# Reading a minibinder's interface with an archaeal acylphosphatase

The starting design is a 93-residue minibinder that lays its second and third helices across the strands and neighbouring loops of an archaeal acylphosphatase. All structures and binding outcomes here are computational estimates, and none has been measured.

Target sequence: MRSRAEVRFRGKVQGVHFRDFTRRFARRMNVAGWVRNIPDGSVEAVFEGDGEAINEVIRMLNEEHPYARVDHMDVIWSPSLDEFQRFEIR

Starting binder: SFEAAVKEFERVFKELEALVLQLSKDKKAREGLAAIRQAHKSLMKKVREAPAKERPYVQMRLKRMIRLFKKQARKLGRKYGLAPADVEKVTRD

Here is the predicted structure of the unmutated complex.
Amino acid sequence: MRSRAEVRFRGKVQGVHFRDFTRRFARRMNVAGWVRNIPDGSVEAVFEGDGEAINEVIRMLNEEHPYARVDHMDVIWSPSLDEFQRFEIR
Amino acid sequence: SFEAAVKEFERVFKELEALVLQLSKDKKAREGLAAIRQAHKSLMKKVREAPAKERPYVQMRLKRMIRLFKKQARKLGRKYGLAPADVEKVTRD
């Protein structure tokens, strides 16, 4: 089922290529959306795609990122509008 | 203001919920309603739990979700031929 997730990642997530890996993992899983740094040191992303694919991107960021450490994450799921065609860094 | 964003989010949610309930016999509309309700529940939890320093970020999330809900109302209106006045109850400022 096509879903949308707004995610905020906290931890060692800036200055560690987190946005680059997010884009890489999202593109691998055919997930669209965007990722950006927040001035408070967190990272925010919006994912749009198959719900299981979005969960796999999140898992890879938590478990397969070589430099980042995600200490806390909040996720808000919502209906997809098929708004995004690709995954971008913002 | 944060309080104004919360009030608008609650208004938009209630109007969107009412709009989608007109489609209660459609399976995809019922699934969409469940997702809309879950999004509302999740974001209101953040509203209740946010310390003062987090309020600007939560306000931005509220505004983004308001925009999302208004887009959803327009999409449903087109897909199901809903009355423009009913859609406008959601999308008006």

Helix 2 follows the target from Asp74 to Pro79. Helix 3 crosses a charged patch that includes the target's Glu6, Arg8 and Glu44, then reaches the loop around its Leu81. Each mutant below is made from, and compared with, the template: the best design so far.

## Helix 3 and the charged strands

Q: The binder's Tyr57 rests against the target's Arg8 and hydrogen-bonds to its Glu44, while binder Met60 grazes target Arg36 and Glu44. Should I prioritize Tyr57Asn with Met60Glu when choosing binders to make?

A: No, predicted binding falls sharply. The mutant has no reliable placement on the target, so its contacts cannot be read. Asparagine may be too short to replace the ring, and the new glutamate may repel target Glu44.

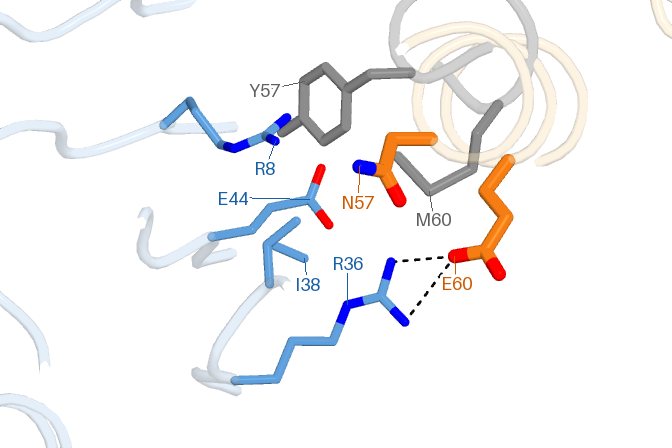
Tyr57Asn and Met60Glu near target Arg8, Arg36 and Glu44, with old side chains in gray, new ones in orange and target residues in blue. Here and below, any dashes link polar atoms that lie close in one sampled model; the description keeps to bonds found in a majority of the models.

Q: The binder's Glu54 forms salt bridges with target Arg8 and Arg10, near where binder Tyr57 bonds to target Glu44. In what direction, if any, would Glu54Asn with Tyr57Phe move binding?

A: Steeply downward, by prediction. Again, no trustworthy complex emerges. Phenylalanine keeps the ring but lacks the hydroxyl, and asparagine has no charge, so the likely cost is lost polar pairing at either position or both.

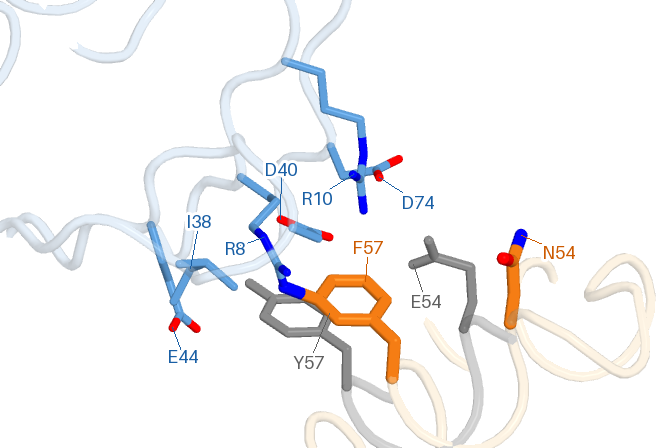
Tyr57Phe and Glu54Asn beside target Arg8, Arg10, Asp40 and Glu44.

Q: The binder's Arg61 pairs with target Glu6 and Asp74 and touches Ile76. Its Lys71 meets target Leu81 and pairs with Glu83. Is binding increased, decreased or unchanged by Arg61Ala with Lys71Ile?

A: Greatly decreased in the prediction, with no dependable bound arrangement. Each swap removes a positive charge facing target acids, which plausibly explains the drop, though their shares cannot be separated.

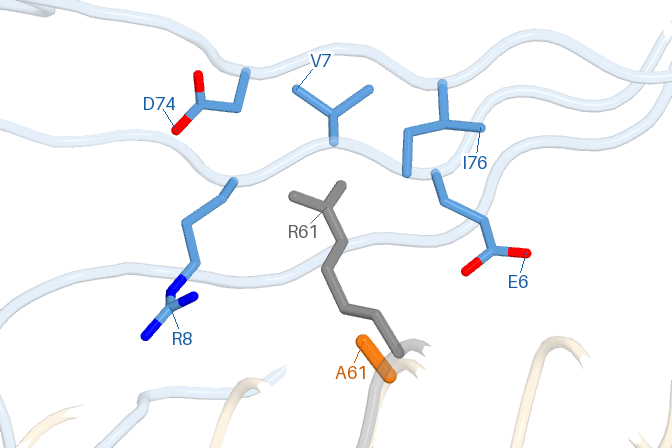
Arg61Ala beside target Glu6, Asp74 and Ile76.

## Around the target's Ile76, Pro79 and Leu81

Q: The binder's Gln72 lies against target Leu81. Is Gln72Tyr predicted to strengthen or weaken binding?

A: It is predicted to strengthen it, and this mutant becomes the template. Tyrosine keeps the contact with target Leu81 and also reaches Pro79, while binder Lys75 gains a salt bridge to target Asp82. A broad ring probably covers these nonpolar loop residues better than a flexible amide does.

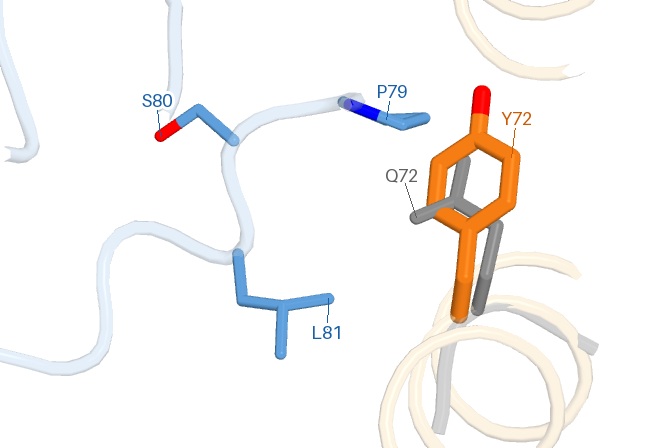
Gln72Tyr beside target Pro79, Ser80 and Leu81.

Q: The binder's Ala35 touches target Pro79, and its Arg61 bridges target Glu6 and Asp74. Does Ala35Gly with Arg61Tyr deserve priority?

A: No, expected binding is far weaker, and the binder finds no convincing position. Tyrosine cannot supply the charge those acids appear to favor. Glycine may add to the damage by removing a small contact and loosening helix 2.

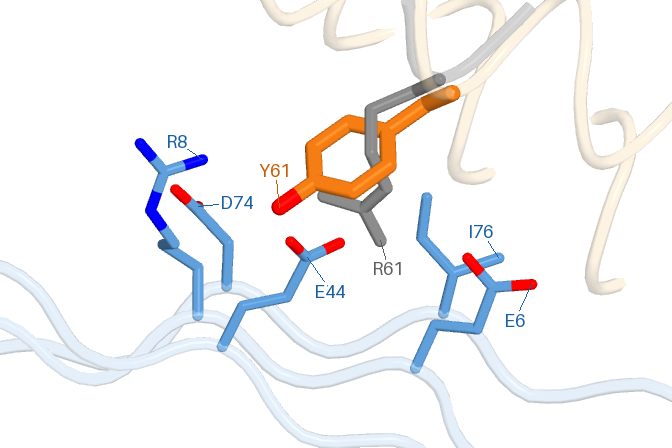
Arg61Tyr among target Glu6, Arg8, Glu44, Asp74 and Ile76.

Q: The binder's Ala35 sits against target Pro79, and its Met65 against target Ser78. Which way, if any, would Ala35Leu with Met65Phe move binding?

A: Upward, as computed, and both swaps join the template. Leu35 spans target Trp77, Ser78 and Pro79, while Phe65 meets target Glu6 and Ile76. Binder Ala39 loses its contact with target Ser78. Fuller coverage of the surface probably helps, but this pair alone cannot show which swap matters.

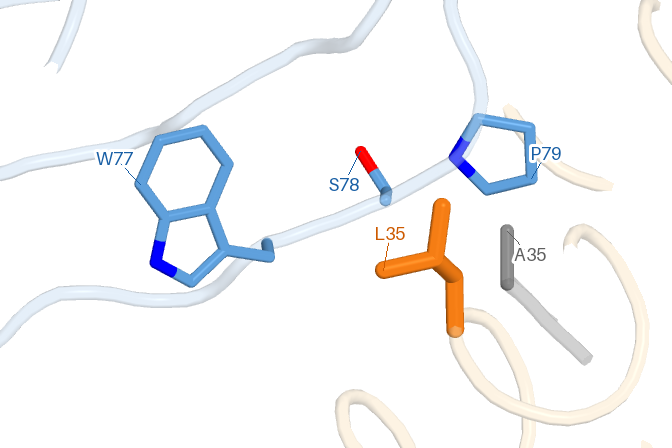
Ala35Leu alongside target Trp77, Ser78 and Pro79.

## Both helices across the sheet

Q: The binder's Ala39 only brushes target Ile76 and Trp77, while its Tyr57 engages target Arg8 and Glu44. How would you classify the effect of Ala39Leu with Tyr57Glu on binding?

A: Strongly decreased, by prediction. Leu39 reaches target Ile76, but Glu57 merely skims target Arg10. Binder Ser42 and Lys46 also let go of target Ile76 and Asp74, respectively. Losing tyrosine's ring and hydrogen bond is a likely cost, and the larger leucine may displace helix 2.

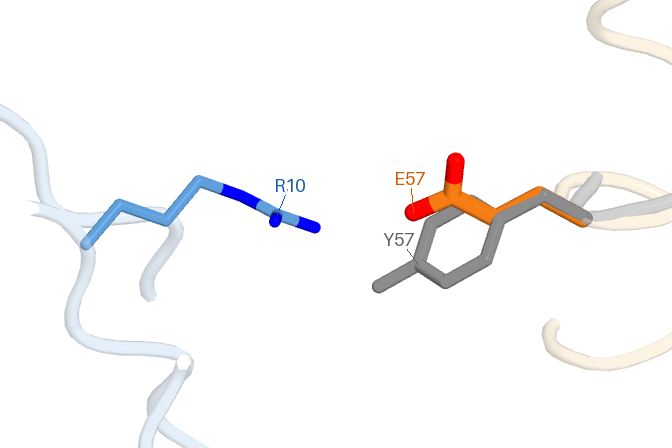
Tyr57Glu near target Arg10, with the old binder laid onto the new pose.

Q: The binder's Leu35 covers target Trp77 through Pro79, and its Glu54 pairs with target Arg8 and Arg10. Is Leu35Val with Glu54Leu expected to strengthen or weaken binding?

A: It is expected to weaken it greatly. Val35 no longer reaches target Trp77, and Leu54 gives up the salt bridges for a faint touch on target Asp40. Binder Tyr57 also loses target Glu44, suggesting that Glu54 helps hold its neighbour in place, although the shorter valine may contribute to the drop.

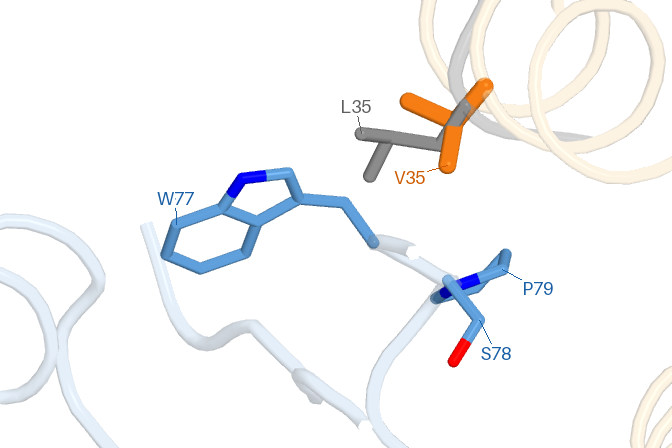
Leu35Val alongside target Trp77, Ser78 and Pro79.

Q: The binder's Arg61 pairs with target Glu6 and Asp74, and its Lys71 with target Glu83. Should I prioritize Arg61Thr with Lys71Glu?

A: No, modelled binding falls. Thr61 hardly reaches target Ile76, and Glu71 stays against target Leu81 without a salt bridge. Binder Glu54 also loses target Arg8, and binder Tyr57 its hydrogen bond. Removing these positive charges seems to unsettle the wider polar network.

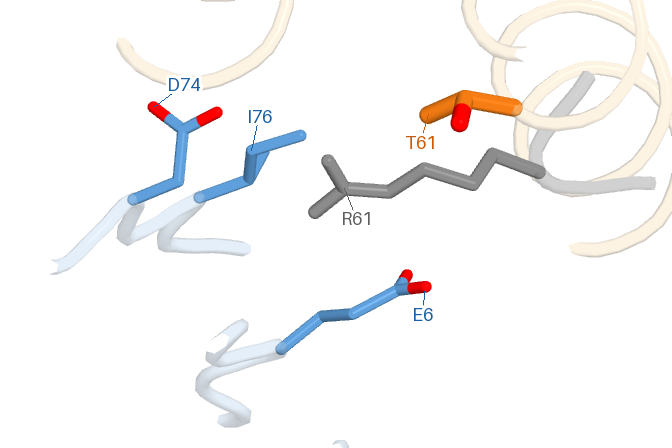
Arg61Thr facing target Glu6, Asp74 and Ile76.

Q: The binder's Arg64 lies against target Trp34 and pairs with Glu6 and Glu44, while binder Tyr57 contacts target Arg8 and Glu44. In what direction, if any, would Tyr57Arg with Arg64Gln move binding?

A: Downward, in the prediction. Arg57 sits close to the target's Arg8 and Arg10, Gln64 makes no lasting contact, and binder Glu54 loses its salt bridges. Repulsion at one position and lost attraction at the other are both plausible causes.

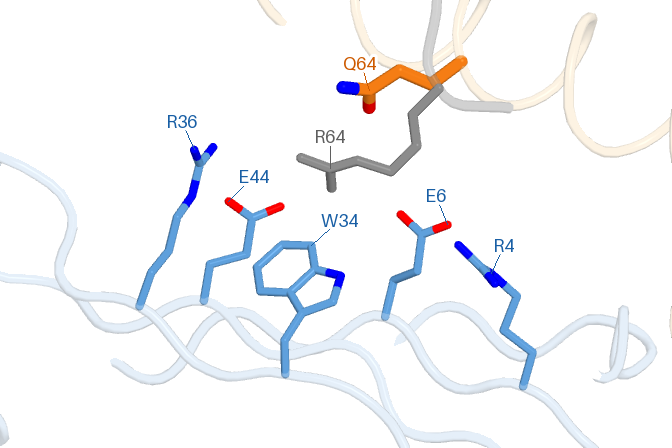
Arg64Gln among target Arg4, Glu6, Trp34, Arg36 and Glu44.

Q: The binder's Ala34 has no stable contact with the target, while its Phe65 touches target Glu6 and Ile76. Is binding increased, decreased or unchanged by Ala34Lys with Phe65Met?

A: Essentially unchanged, as computed, so the template keeps Ala34 and Phe65. Lys34 finds no regular partner, and Met65 returns to target Ser78. Since restoring methionine appears to cost little, Leu35 probably supplies most of the gain from Ala35Leu with Met65Phe.

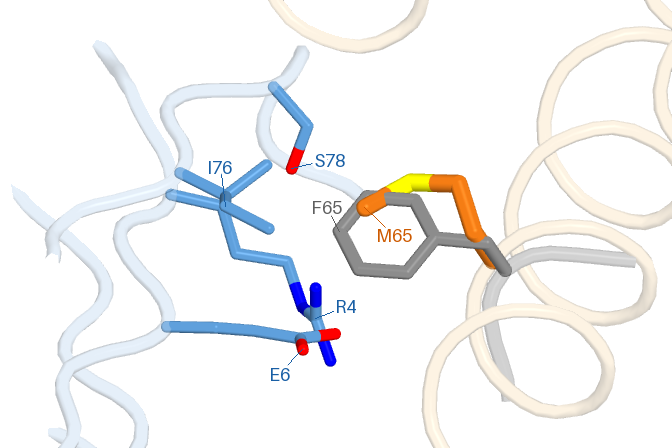
Phe65Met near target Arg4, Glu6, Ile76 and Ser78.

## Near the target's Arg4 and along helix 2

Q: The binder's Lys46 forms a salt bridge with target Asp74, and its Leu68 nestles against target Arg4 and Leu81. Is Lys46Leu with Leu68Val predicted to strengthen or weaken binding?

A: It is predicted to strengthen it, and both swaps enter the template. Leu46 only grazes target Ile76, while Val68 keeps the same partners as leucine. Binder Gln38 and Leu43 gain contacts with target Trp77 and Ile76, respectively. The helices may settle more comfortably, but those contacts also appear in mutants that do not improve, so they do not fully explain the gain.

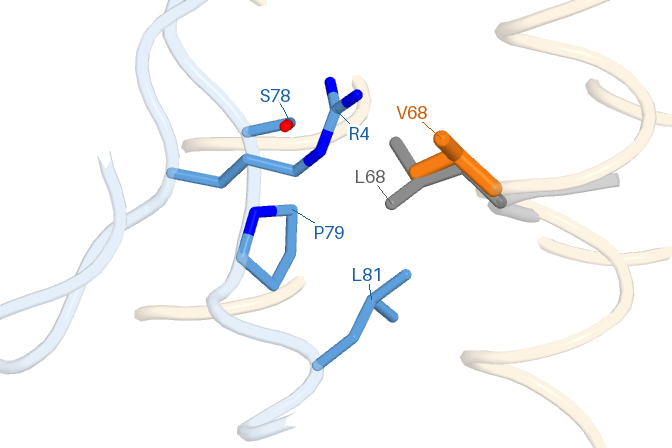
Leu68Val near target Arg4, Ser78, Pro79 and Leu81.

Q: The binder's Arg64 touches target Trp34 and pairs with Glu6 and Glu44, but also sits near the target's positive Arg4 and Arg36. Should Arg64Ile be a priority?

A: No, predicted binding falls. Isoleucine scarcely meets target Glu6. Binder Glu54, Tyr57 and Arg61 lose polar links to target Arg10, Glu44 and Glu6, respectively. This single swap suggests that arginine's reach and salt bridges outweigh the nearby repulsion.

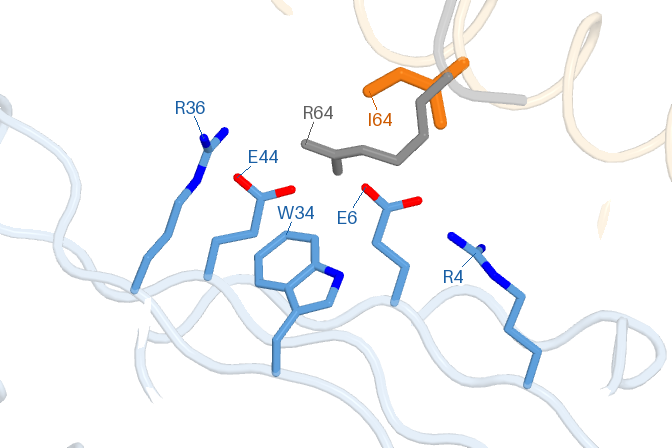
Arg64Ile facing target Arg4, Glu6, Trp34, Arg36 and Glu44.

Q: The binder's Ile36 leans on target Pro79. Which way, if any, would Ile36Val move binding?

A: Predicted binding stays about where it is, and the template retains Ile36. Valine still meets target Pro79, so isoleucine's extra methyl group seems dispensable.

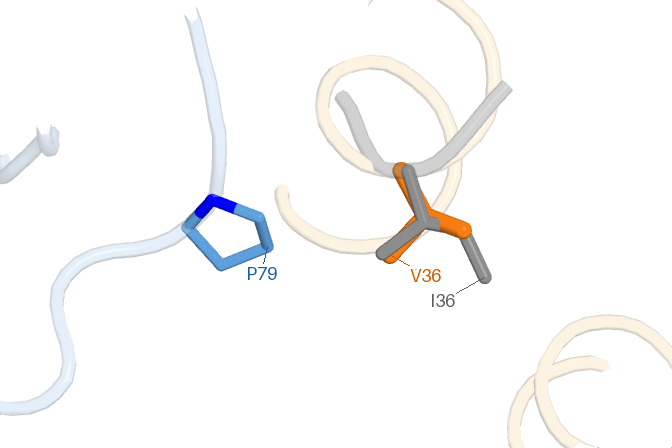
Ile36Val beside target Pro79.

Q: The binder's Leu46 brushes target Ile76, and its Val68 contacts target Arg4 and Leu81. How would you classify the effect of Leu46Trp with Val68Met on binding?

A: Sharply decreased, as modelled. Trp46 lies against target Asp74 and Met68 adds target Ser78 to its partners, while binder Gln38 loses target Trp77. Both replacements are larger, so either may prop the helices away from their preferred fit despite making new contacts.

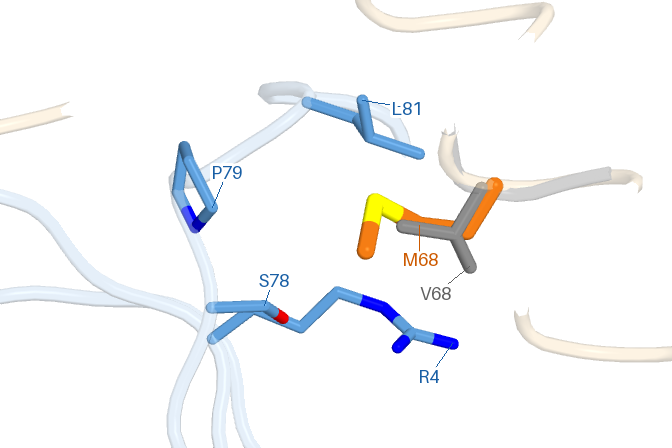
Val68Met near target Arg4, Ser78, Pro79 and Leu81.

Q: The binder's Ile36 touches target Pro79, and its Arg64 pairs with target Glu6 and Glu44. Is Ile36Leu with Arg64Glu expected to strengthen or weaken binding?

A: It is expected to weaken it. Leu36 makes only glancing contact with target Pro79. Glu64 gains a salt bridge to target Arg4 but sits near the target's negative Glu6, and binder Glu54 loses its salt bridges. The charge reversal probably sacrifices more than it gains, though the leucine may share the blame.

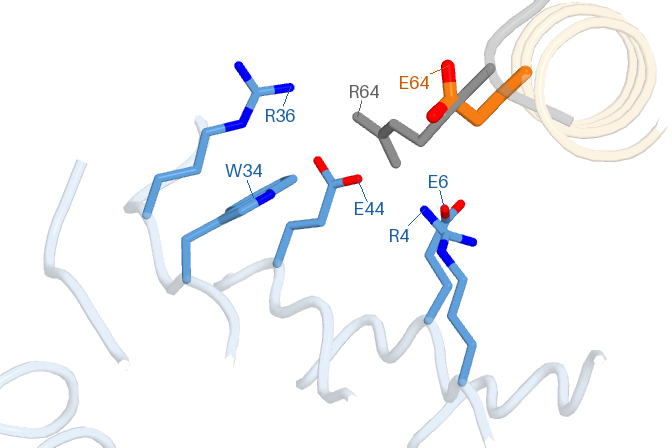
Arg64Glu among target Arg4, Glu6, Trp34, Arg36 and Glu44.

## The whole interface

The best design of the series carries Ala35Leu, Lys46Leu, Met65Phe, Leu68Val and Gln72Tyr, and its predicted binding is far better than the starting design's.

Final binder: SFEAAVKEFERVFKELEALVLQLSKDKKAREGLALIRQAHKSLMKLVREAPAKERPYVQMRLKRFIRVFKKYARKLGRKYGLAPADVEKVTRD

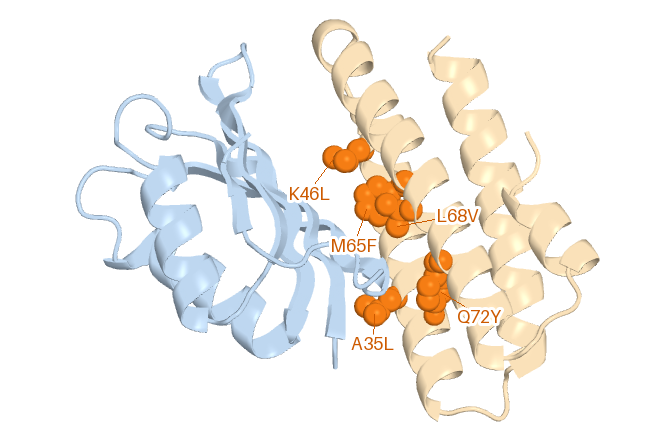
The final complex, with the target in pale blue, the binder in pale orange and side chains that differ from the start as orange spheres.

Across the target's charged strands, the predictions favor a matching polar face on helix 3. That means Glu54 for target Arg8 and Arg10, Tyr57 for target Arg8 and Glu44, Arg61 for target Glu6 and Asp74, and Arg64 for target Glu6, Trp34 and Glu44. Only Arg64 is tested alone, but every mutant that alters one of these positions has weaker predicted binding.

From the target's Trp77 to its Leu81, they favor well-fitted nonpolar surface on the binder: tyrosine at 72, probably leucine at 35, and isoleucine or valine at 36. Position 65 appears to accept phenylalanine or methionine, and Leu46 and Val68 are favored as a pair. Binder Lys71 and Lys75 complement the target loop's Glu83 and Asp82.

The predictions argue against removing or reversing the binder's charges at 54, 61 and 64, replacing Tyr57, or enlarging 46 and 68 together. They favor keeping the polar network intact while fitting nonpolar side chains around the target's Pro79 and Leu81.